User: The target is the Bet v I/Major latex protein domain-containing protein from Escallonia.

Target sequence: MHGKLSSEVTINVPASEAWDLYGTLKLADVVIPEFFSKIDVLKGDGEVGTVLKLFFNPGALFYAFEETIVTIDNKKMIKETDASKGGYLDMGFNLYRIRYDVIPKTRNSCITRVTVEYDLKEGWIYNTSHVSLLPFMGFLRAGSAYLLANTKSKTSD

Starting minibinder: MERNKYYFDFFLTKKEFKKFKSRKPAFQKQFKNLKIKFHKDDDGDLTPTVSFPVEDTDPDSFEKKFKKIQKTFSSFFKEV

Computed backbone of the complex, before any changes:
């Protein structure tokens, strides 16, 4: 079963500043305090082929998993990462892909979008209950707070 | 306060679409806003998509709707 979930929000920062966060490893530093116990870079430095190992806070569905950056398009401002070892792949997912889009709106505003794309093996269809957009909406909220605090635009409120 | 917009799409195989069509009246009784779209894949083939636009809602409300849709959709394909 193949599906996509997306959430988007407009933020009052230039698209280039949002892309410096969502298109790089800086996003990992912003999300660790709330969502992960740690994130290790196993290979690479933020380019396609970079492998991260994400360690969840206690109480999560699984302890850790690896993801690999499979797309960076700096012109379209698109980044995609795939689950590549453990975690979701052990639960019958053939695909668990997180995509970030930054879409310019005005000179000083943009749309930030996060998408979860998943595909479950036929015999594992009840594990769709583990597909959630909530953590990634949390990442957008944390990212927005960081961006608004660290731009020369107006402060977040 | 900026409001989030939400999208939820199922991409159906030909086998799944055939099962969906046989169950469509029951499914639409449960989900009034469902739309059927066709998307061109990388090979140029039209892929049937069942779309559930969910706009102007809070995150928890979206998650409840999403989980209900997933559970119902999974049930239809598993039992048929």
């Amino acid at each position: 079963m193949h599906g996509k979930l997306s959430s988007e929000v407009t933020i009052n920062v230039p698209a280039s500043e949002a892309w410096d966060l969502y298109g790089t490893l800086k996003l990992a530093d912003v999300v660790i305090p709330e969502f992960f116990s740690k994130i290790d870079v196993l290979k690479g430095d933020g380019e396609v082929g970079t492998v991260l190992k994400l360690f969840f806070n206690p109480g999560a569905l699984f302890y850790a998993f690896e993801e690999t950056i499979v797309t960076i398009d700096n012109k379209k401002m698109i980044k995609e990462t795939d689950a590549s070892k453990g975690g979701y792949l052990d639960m019958g997912f053939n695909l668990y892909r997180i995509r970030y889009d930054v879409i310019p709106k005005t000179r000083n505003s943009c749309i930030t979008r996060v998408t979860v794309e998943y595909d479950l093996k036929e015999g594992w269809i009840y594990n769709t209950s583990h597909v959630s957009l909530l953590p990634f909406m949390g990442f957008l909220r944390a990212g927005s707070a960081y961006l608004l605090a660290n731009t020369k635009s107006k402060t977040s409120d | 306060m900026e409001r989030n917009k939400y999208y939820f799409d199922f991409f159906l195989t030909k086998k799944e679409f055939k099962k969906f069509k046989s169950r469509k009246p029951a499914f639409q009784k449960q989900f009034k806003n469902l739309k059927i779209k066709f998307h061109k894949d990388d090979d140029g083939d039209l892929t049937p998509t069942v779309s559930f636009p969910v706009e102007d809602t809070d995150p928890d409300s979206f998650e409840k709707k999403f989980k209900k849709i997933q559970k119902t959709f999974s049930s239809f394909f598993k039992e048929v």

All structures and effects on binding here are a prediction model's informed guesses, not measurements.

What does N4F+F8V+I36L+D60E do? Binder N4 grazes target S7, E8 and V9, F8 rests on target L5, D60 brushes target L134, and I36 has no lasting contact.

Model: It brings a predicted gain and becomes the incumbent. F4 packs against target V9 and M137, while V8 only skims the target and positions 36 and 60 change little. Covering that hydrophobic patch may help, though no substitution is tested alone.

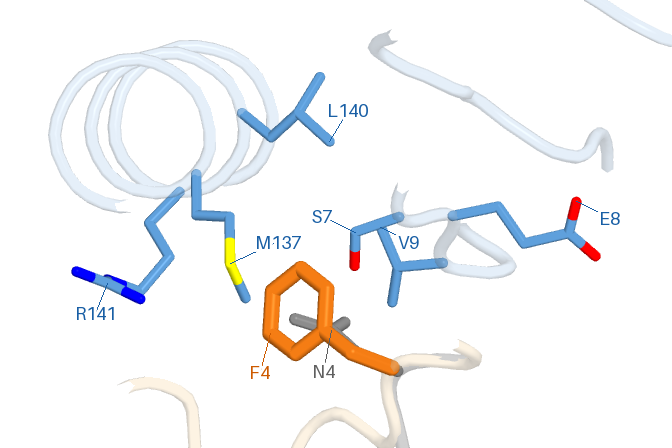
N4F beside target V9 and M137, with the old side chain gray, the new one orange and target residues blue. In every panel, a dashed line is a polar contact in that particular model; the text goes by what most predictions agree on, which may be fewer bonds.

User: What about D9E+F10V+F52Y+K78S? Binder D9 pairs with the backbone of target K4, F10 contacts target M1, F52 has no regular partner, and K78 hydrogen-bonds to target Y126.

Model: Predicted affinity falls. E9 keeps the pairing, but V10 leaves target M1 and S78 no longer reaches Y126. Shortening those side chains plausibly costs contact at this end of the interface.

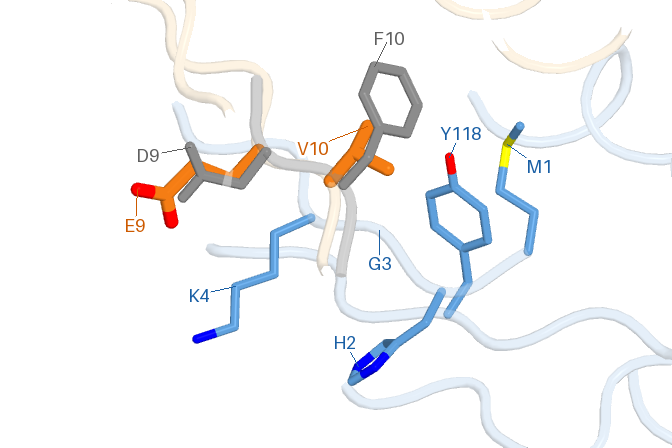
F10V and D9E near target M1, H2, G3 and K4.

User: And F11Q? The binder's ring lies across target H2, G3 and K4.

Model: The score is essentially unchanged, so F11 stays. Glutamine touches only target H2 but keeps the backbone bond to it, which may matter more than the ring.

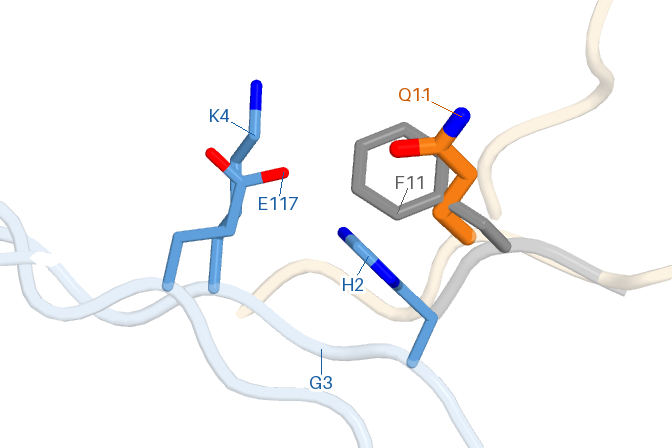
F11Q with target H2, G3, K4 and E117.

User: How does R3K+Y7L+F10V+F66V fare? Binder R3 grazes target E8 and V9, Y7 pairs with target S6, F10 meets target M1, and F66 sits on target L5 and V131.

Model: It scores about level with the incumbent and is not kept. K3 now pairs with target E8 and L7 with target K4, suggesting a shifted strand. V10 still meets target M1, while V66 hardly reaches L5. Gains and losses may cancel.

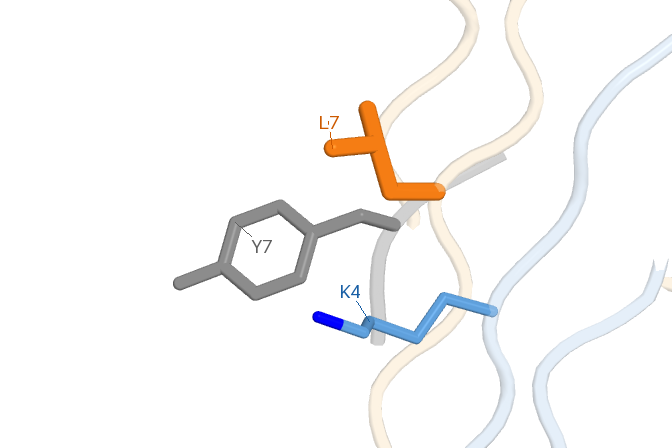
Y7L near target K4, with the old binder laid onto the new pose.

User: What of K5Q? Binder K5 lies against target E8 and makes backbone bonds to it and to S7.

Model: Predicted binding holds steady, and K5 remains. Glutamine preserves the pairing and packing with target E8, so the positive charge seems dispensable.

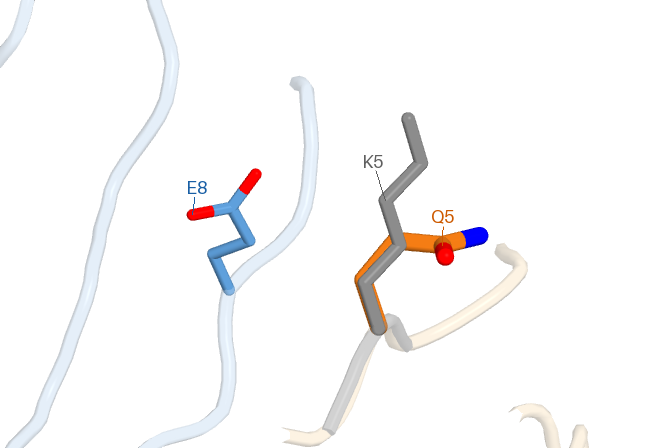
K5Q beside target E8.

User: Next is F4Y+Y6N. Binder F4 covers target V9 and M137, and Y6 covers target S7 and M137.

Model: This variant is superior by the score and takes over. Y4 stays on target V9, and N6 hydrogen-bonds to target S7. A small polar residue may suit that serine better than a ring, although both substitutions could contribute.

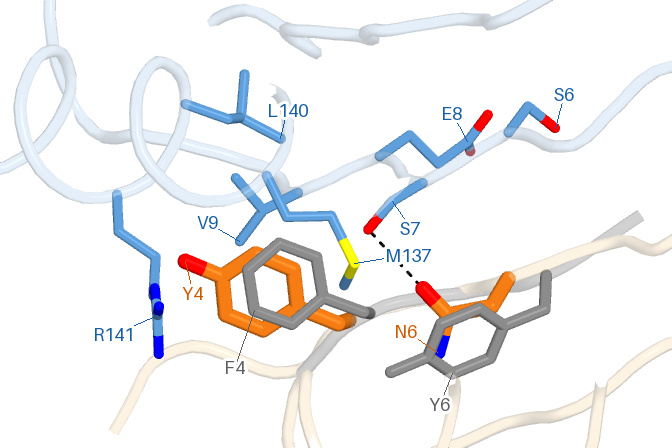
F4Y and Y6N near target S7, V9 and M137.

User: What happens with Y7T? Binder Y7 pairs with the backbone of target S6.

Model: It is predicted to boost binding and is carried forward. T7 keeps that bond, while Y4 gains contact with target M137 and N6 with target S7 and L133. Threonine favors strand conformations, which may help seat its neighbors.

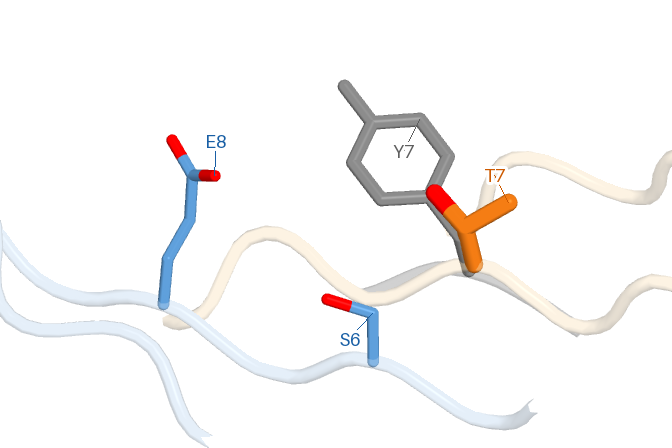
Y7T with target S6 and E8.

User: And E63L+F77R? Binder E63 hydrogen-bonds to target S132, and F77 leans on target M1.

Model: The result is a large predicted loss. L63 touches target L134 but cannot bond to S132, and R77 brings a charge against the nonpolar target M1. Either could be responsible.

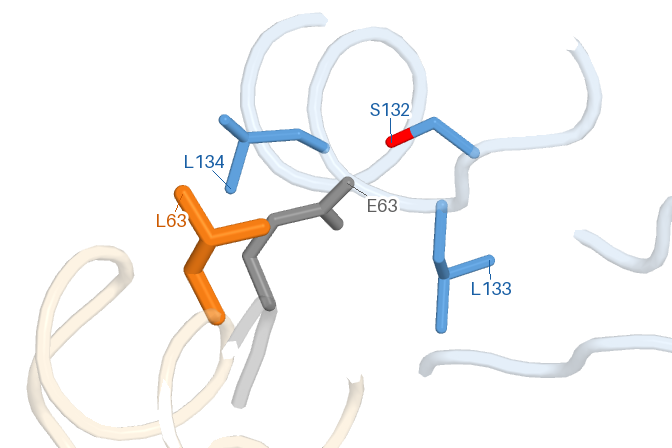
E63L beside target S132, L133 and L134.

User: What does Y4F do? Binder Y4 contacts target V9, M137 and L140, and hydrogen-bonds to the M137 backbone.

Model: It scores below the incumbent. Phenylalanine keeps the packing and adds target R141, but loses the hydrogen bond. That points to a useful role for the tyrosine hydroxyl.

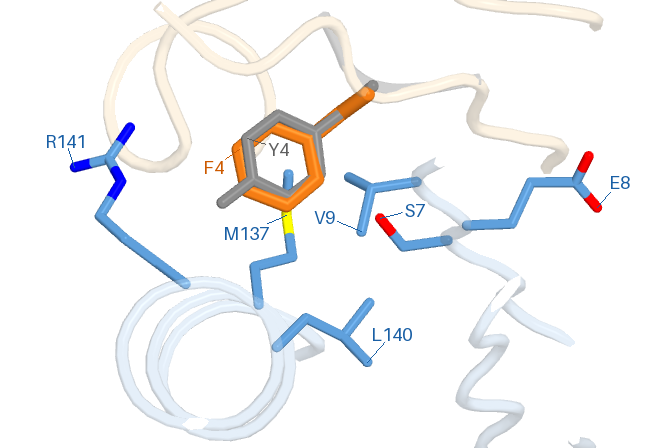
Y4F among target V9, M137, L140 and R141.

User: How about Y4M+F11Y? Binder Y4 has those same contacts, and F11 spans target H2, G3 and K4.

Model: Predicted affinity drops sharply. M4 fills the same site without bonding to target M137, while Y11 gains a hydrogen bond to target K4 and leaves G3. Binder N6 and V8 also lose packing. Removing Y4 is a likely cause, but F11Y may share the blame.

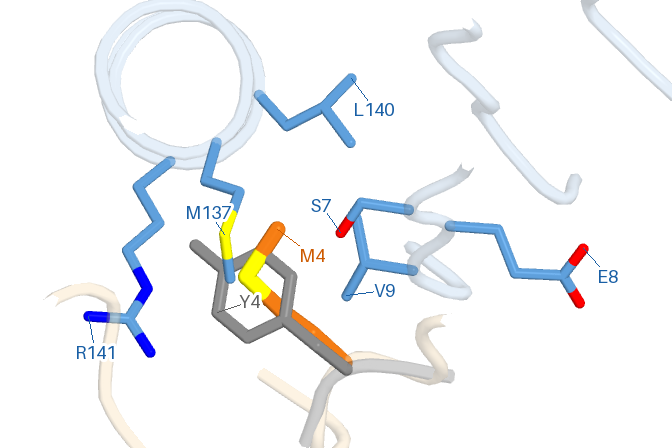
Y4M near target V9, M137, L140 and R141.

User: What about E2I+R3T? Binder E2 hydrogen-bonds to target S144, and R3 skims target E8 and V9.

Model: Predicted affinity rises, making this the incumbent. I2 packs against target V9 and R141, while T3 stays peripheral. Isoleucine may extend the nonpolar cover beside Y4, though its effect is not separated from that of T3.

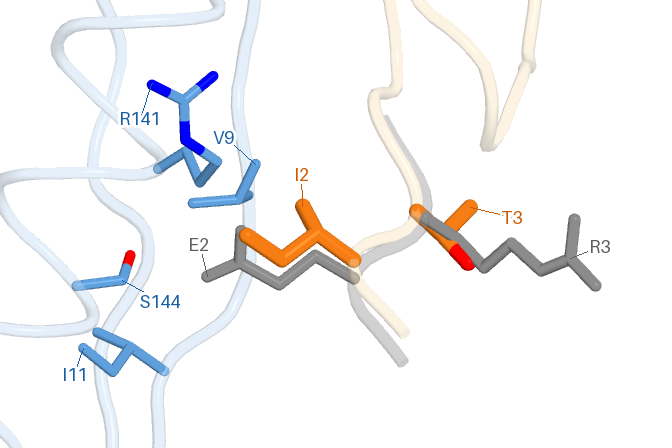
E2I and R3T with target V9, I11, R141 and S144.

User: And Y4T? The binder's tyrosine rests on target V9 and M137.

Model: It is far inferior by the score. Threonine touches only target V9, and binder I2 and N6 lose contacts too. It is probably too short to bridge the target's strand and helix.

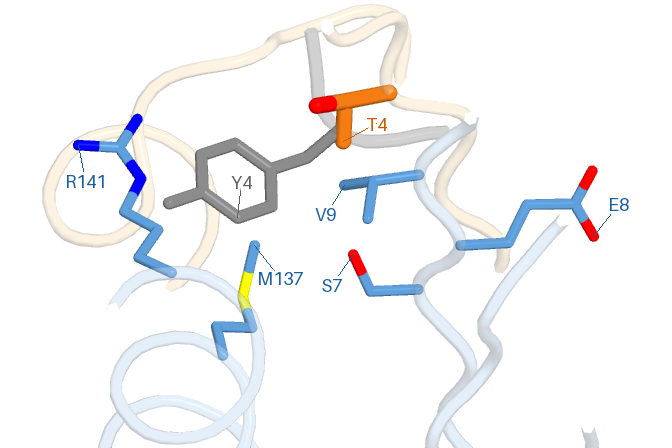
Y4T near target V9, M137 and R141.

User: What comes of T3Q+F11H? Binder T3 brushes target E8 and V9, and F11 covers target H2, G3 and K4.

Model: The pair is predicted to diminish binding greatly. Q3 remains marginal, and H11 gives up only target G3. These contacts do not explain so large a drop, especially since F11Q was tolerated.

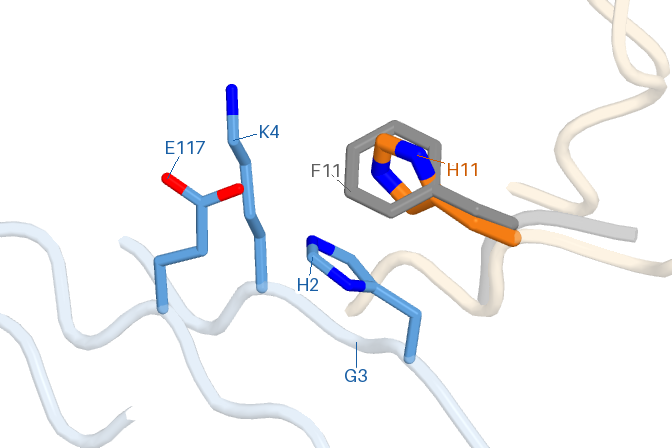
F11H with target H2, G3, K4 and E117.

User: Consider M1G+T3K+T7K+D9E. Binder M1 has no stable contact, T3 grazes target E8 and V9, T7 pairs with target S6, and D9 pairs with and lies against target K4.

Model: That gives a predicted loss. The backbone bonds survive, but E9 loses the packing on target K4, while G1 and K3 add nothing. No single cause stands out.

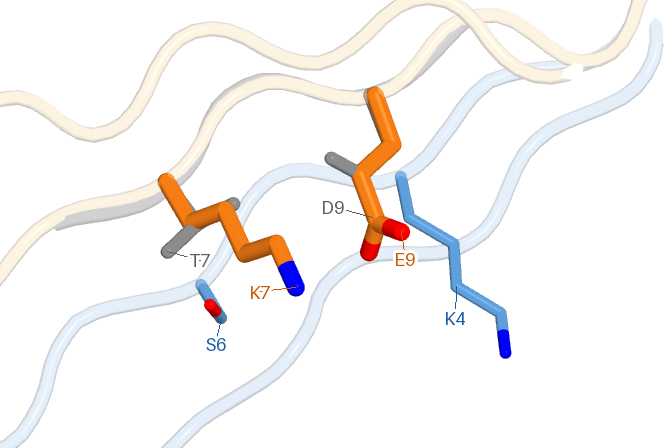
D9E and T7K beside target K4 and S6.

User: What does T3D do? Binder T3 makes only glancing contact with target E8 and V9.

Model: The variant scores below the incumbent. Aspartate touches just as little, so the contacts offer no clear explanation, though repulsion from target E8 is conceivable.

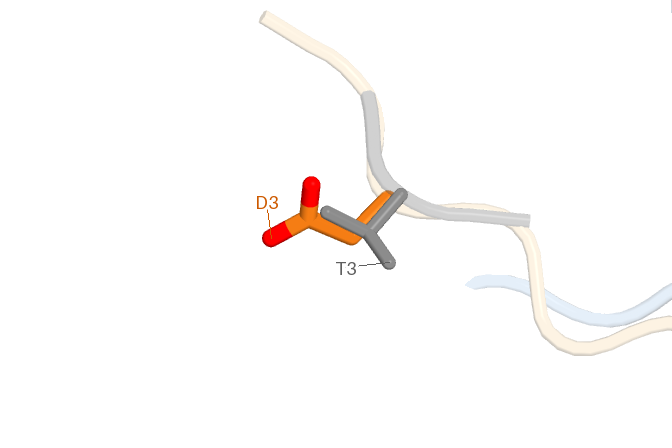
T3D, with no target residue close enough to be drawn.

User: And T7K alone, where binder T7 pairs with target S6?

Model: Predicted affinity falls. Lysine keeps the backbone bond, but binder D9 loses packing on target K4, and F10 on target M1. This fits the idea that threonine steadies the strand.

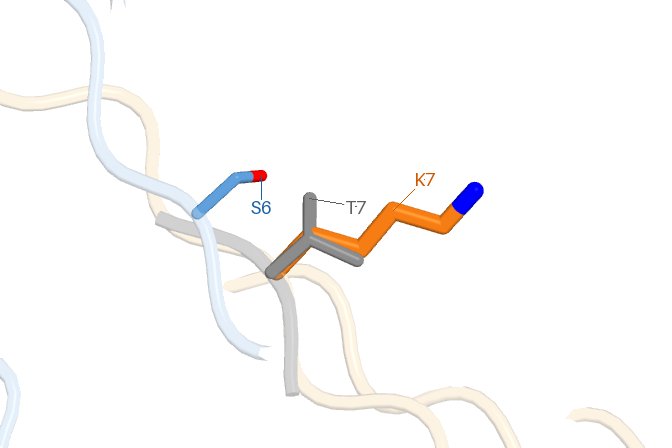
T7K beside target S6.

User: What about N6W? Binder N6 hydrogen-bonds to target S7 and nestles against S7 and L133.

Model: A large predicted loss follows. Tryptophan contacts target S7 and M137 but gives up the hydrogen bond and L133, and binder I2 and D9 lose contacts as well. The site seems to prefer something small and polar.

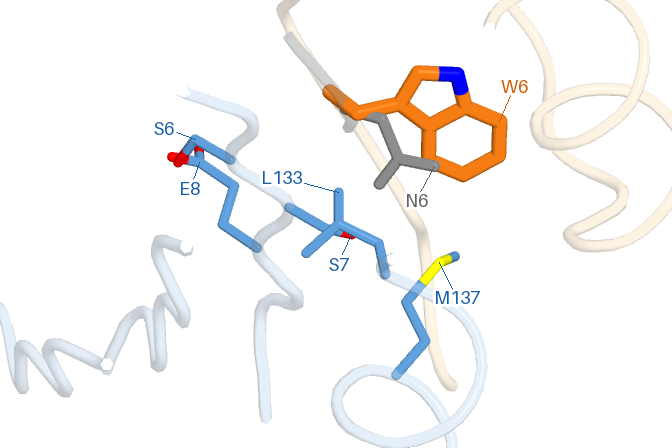
N6W near target S7, L133 and M137.

User: How does F66L fare? Binder F66 sits against target L5 and V131.

Model: It scores above the incumbent and replaces it. Leucine keeps target L5 and releases V131, while binder E60 gains contact with target L134. A smaller side chain may let the helix settle better, provided it still reaches L5, which valine hardly did.

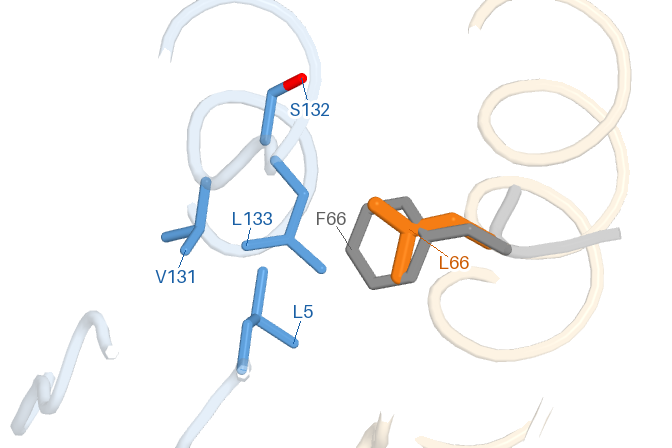
F66L with target L5, V131, S132 and L133.

User: Which design is best overall, and what does this target want?

Model: The F66L variant is best, scoring far above the start with a confidently predicted interface. It carries E2I+R3T+N4Y+Y6N+Y7T+F8V+I36L+D60E+F66L.

Final sequence: MITYKNTVDFFLTKKEFKKFKSRKPAFQKQFKNLKLKFHKDDDGDLTPTVSFPVEDTDPESFEKKLKKIQKTFSSFFKEV

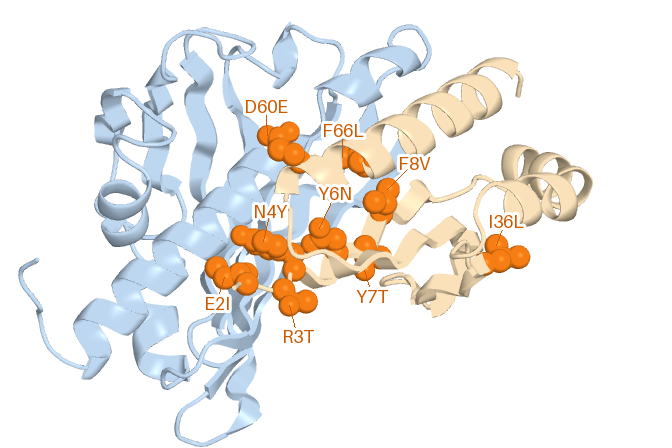
The final complex, with the target pale blue, the binder pale orange and side chains that differ from the start as orange spheres.

The predictions favor a binder strand whose positions 5, 7, 9 and 11 pair with the backbone of target E8, S6, K4 and H2. The clearest side-chain preferences are tyrosine at 4, bridging target V9 and M137, small polar asparagine at 6 for target S7, and strand-forming threonine at 7. Isoleucine at 2 appears helpful, and glutamine is tolerated at 5 and 11.

On the binder's helix, they favor a medium-sized hydrophobic residue at 66 against target L5. Less certainly, they support keeping E63 for target S132, F77 for target M1 and K78 for target Y126. They argue against removing the hydroxyl or ring at 4, and against tryptophan at 6, lysine at 7 or aspartate at 3.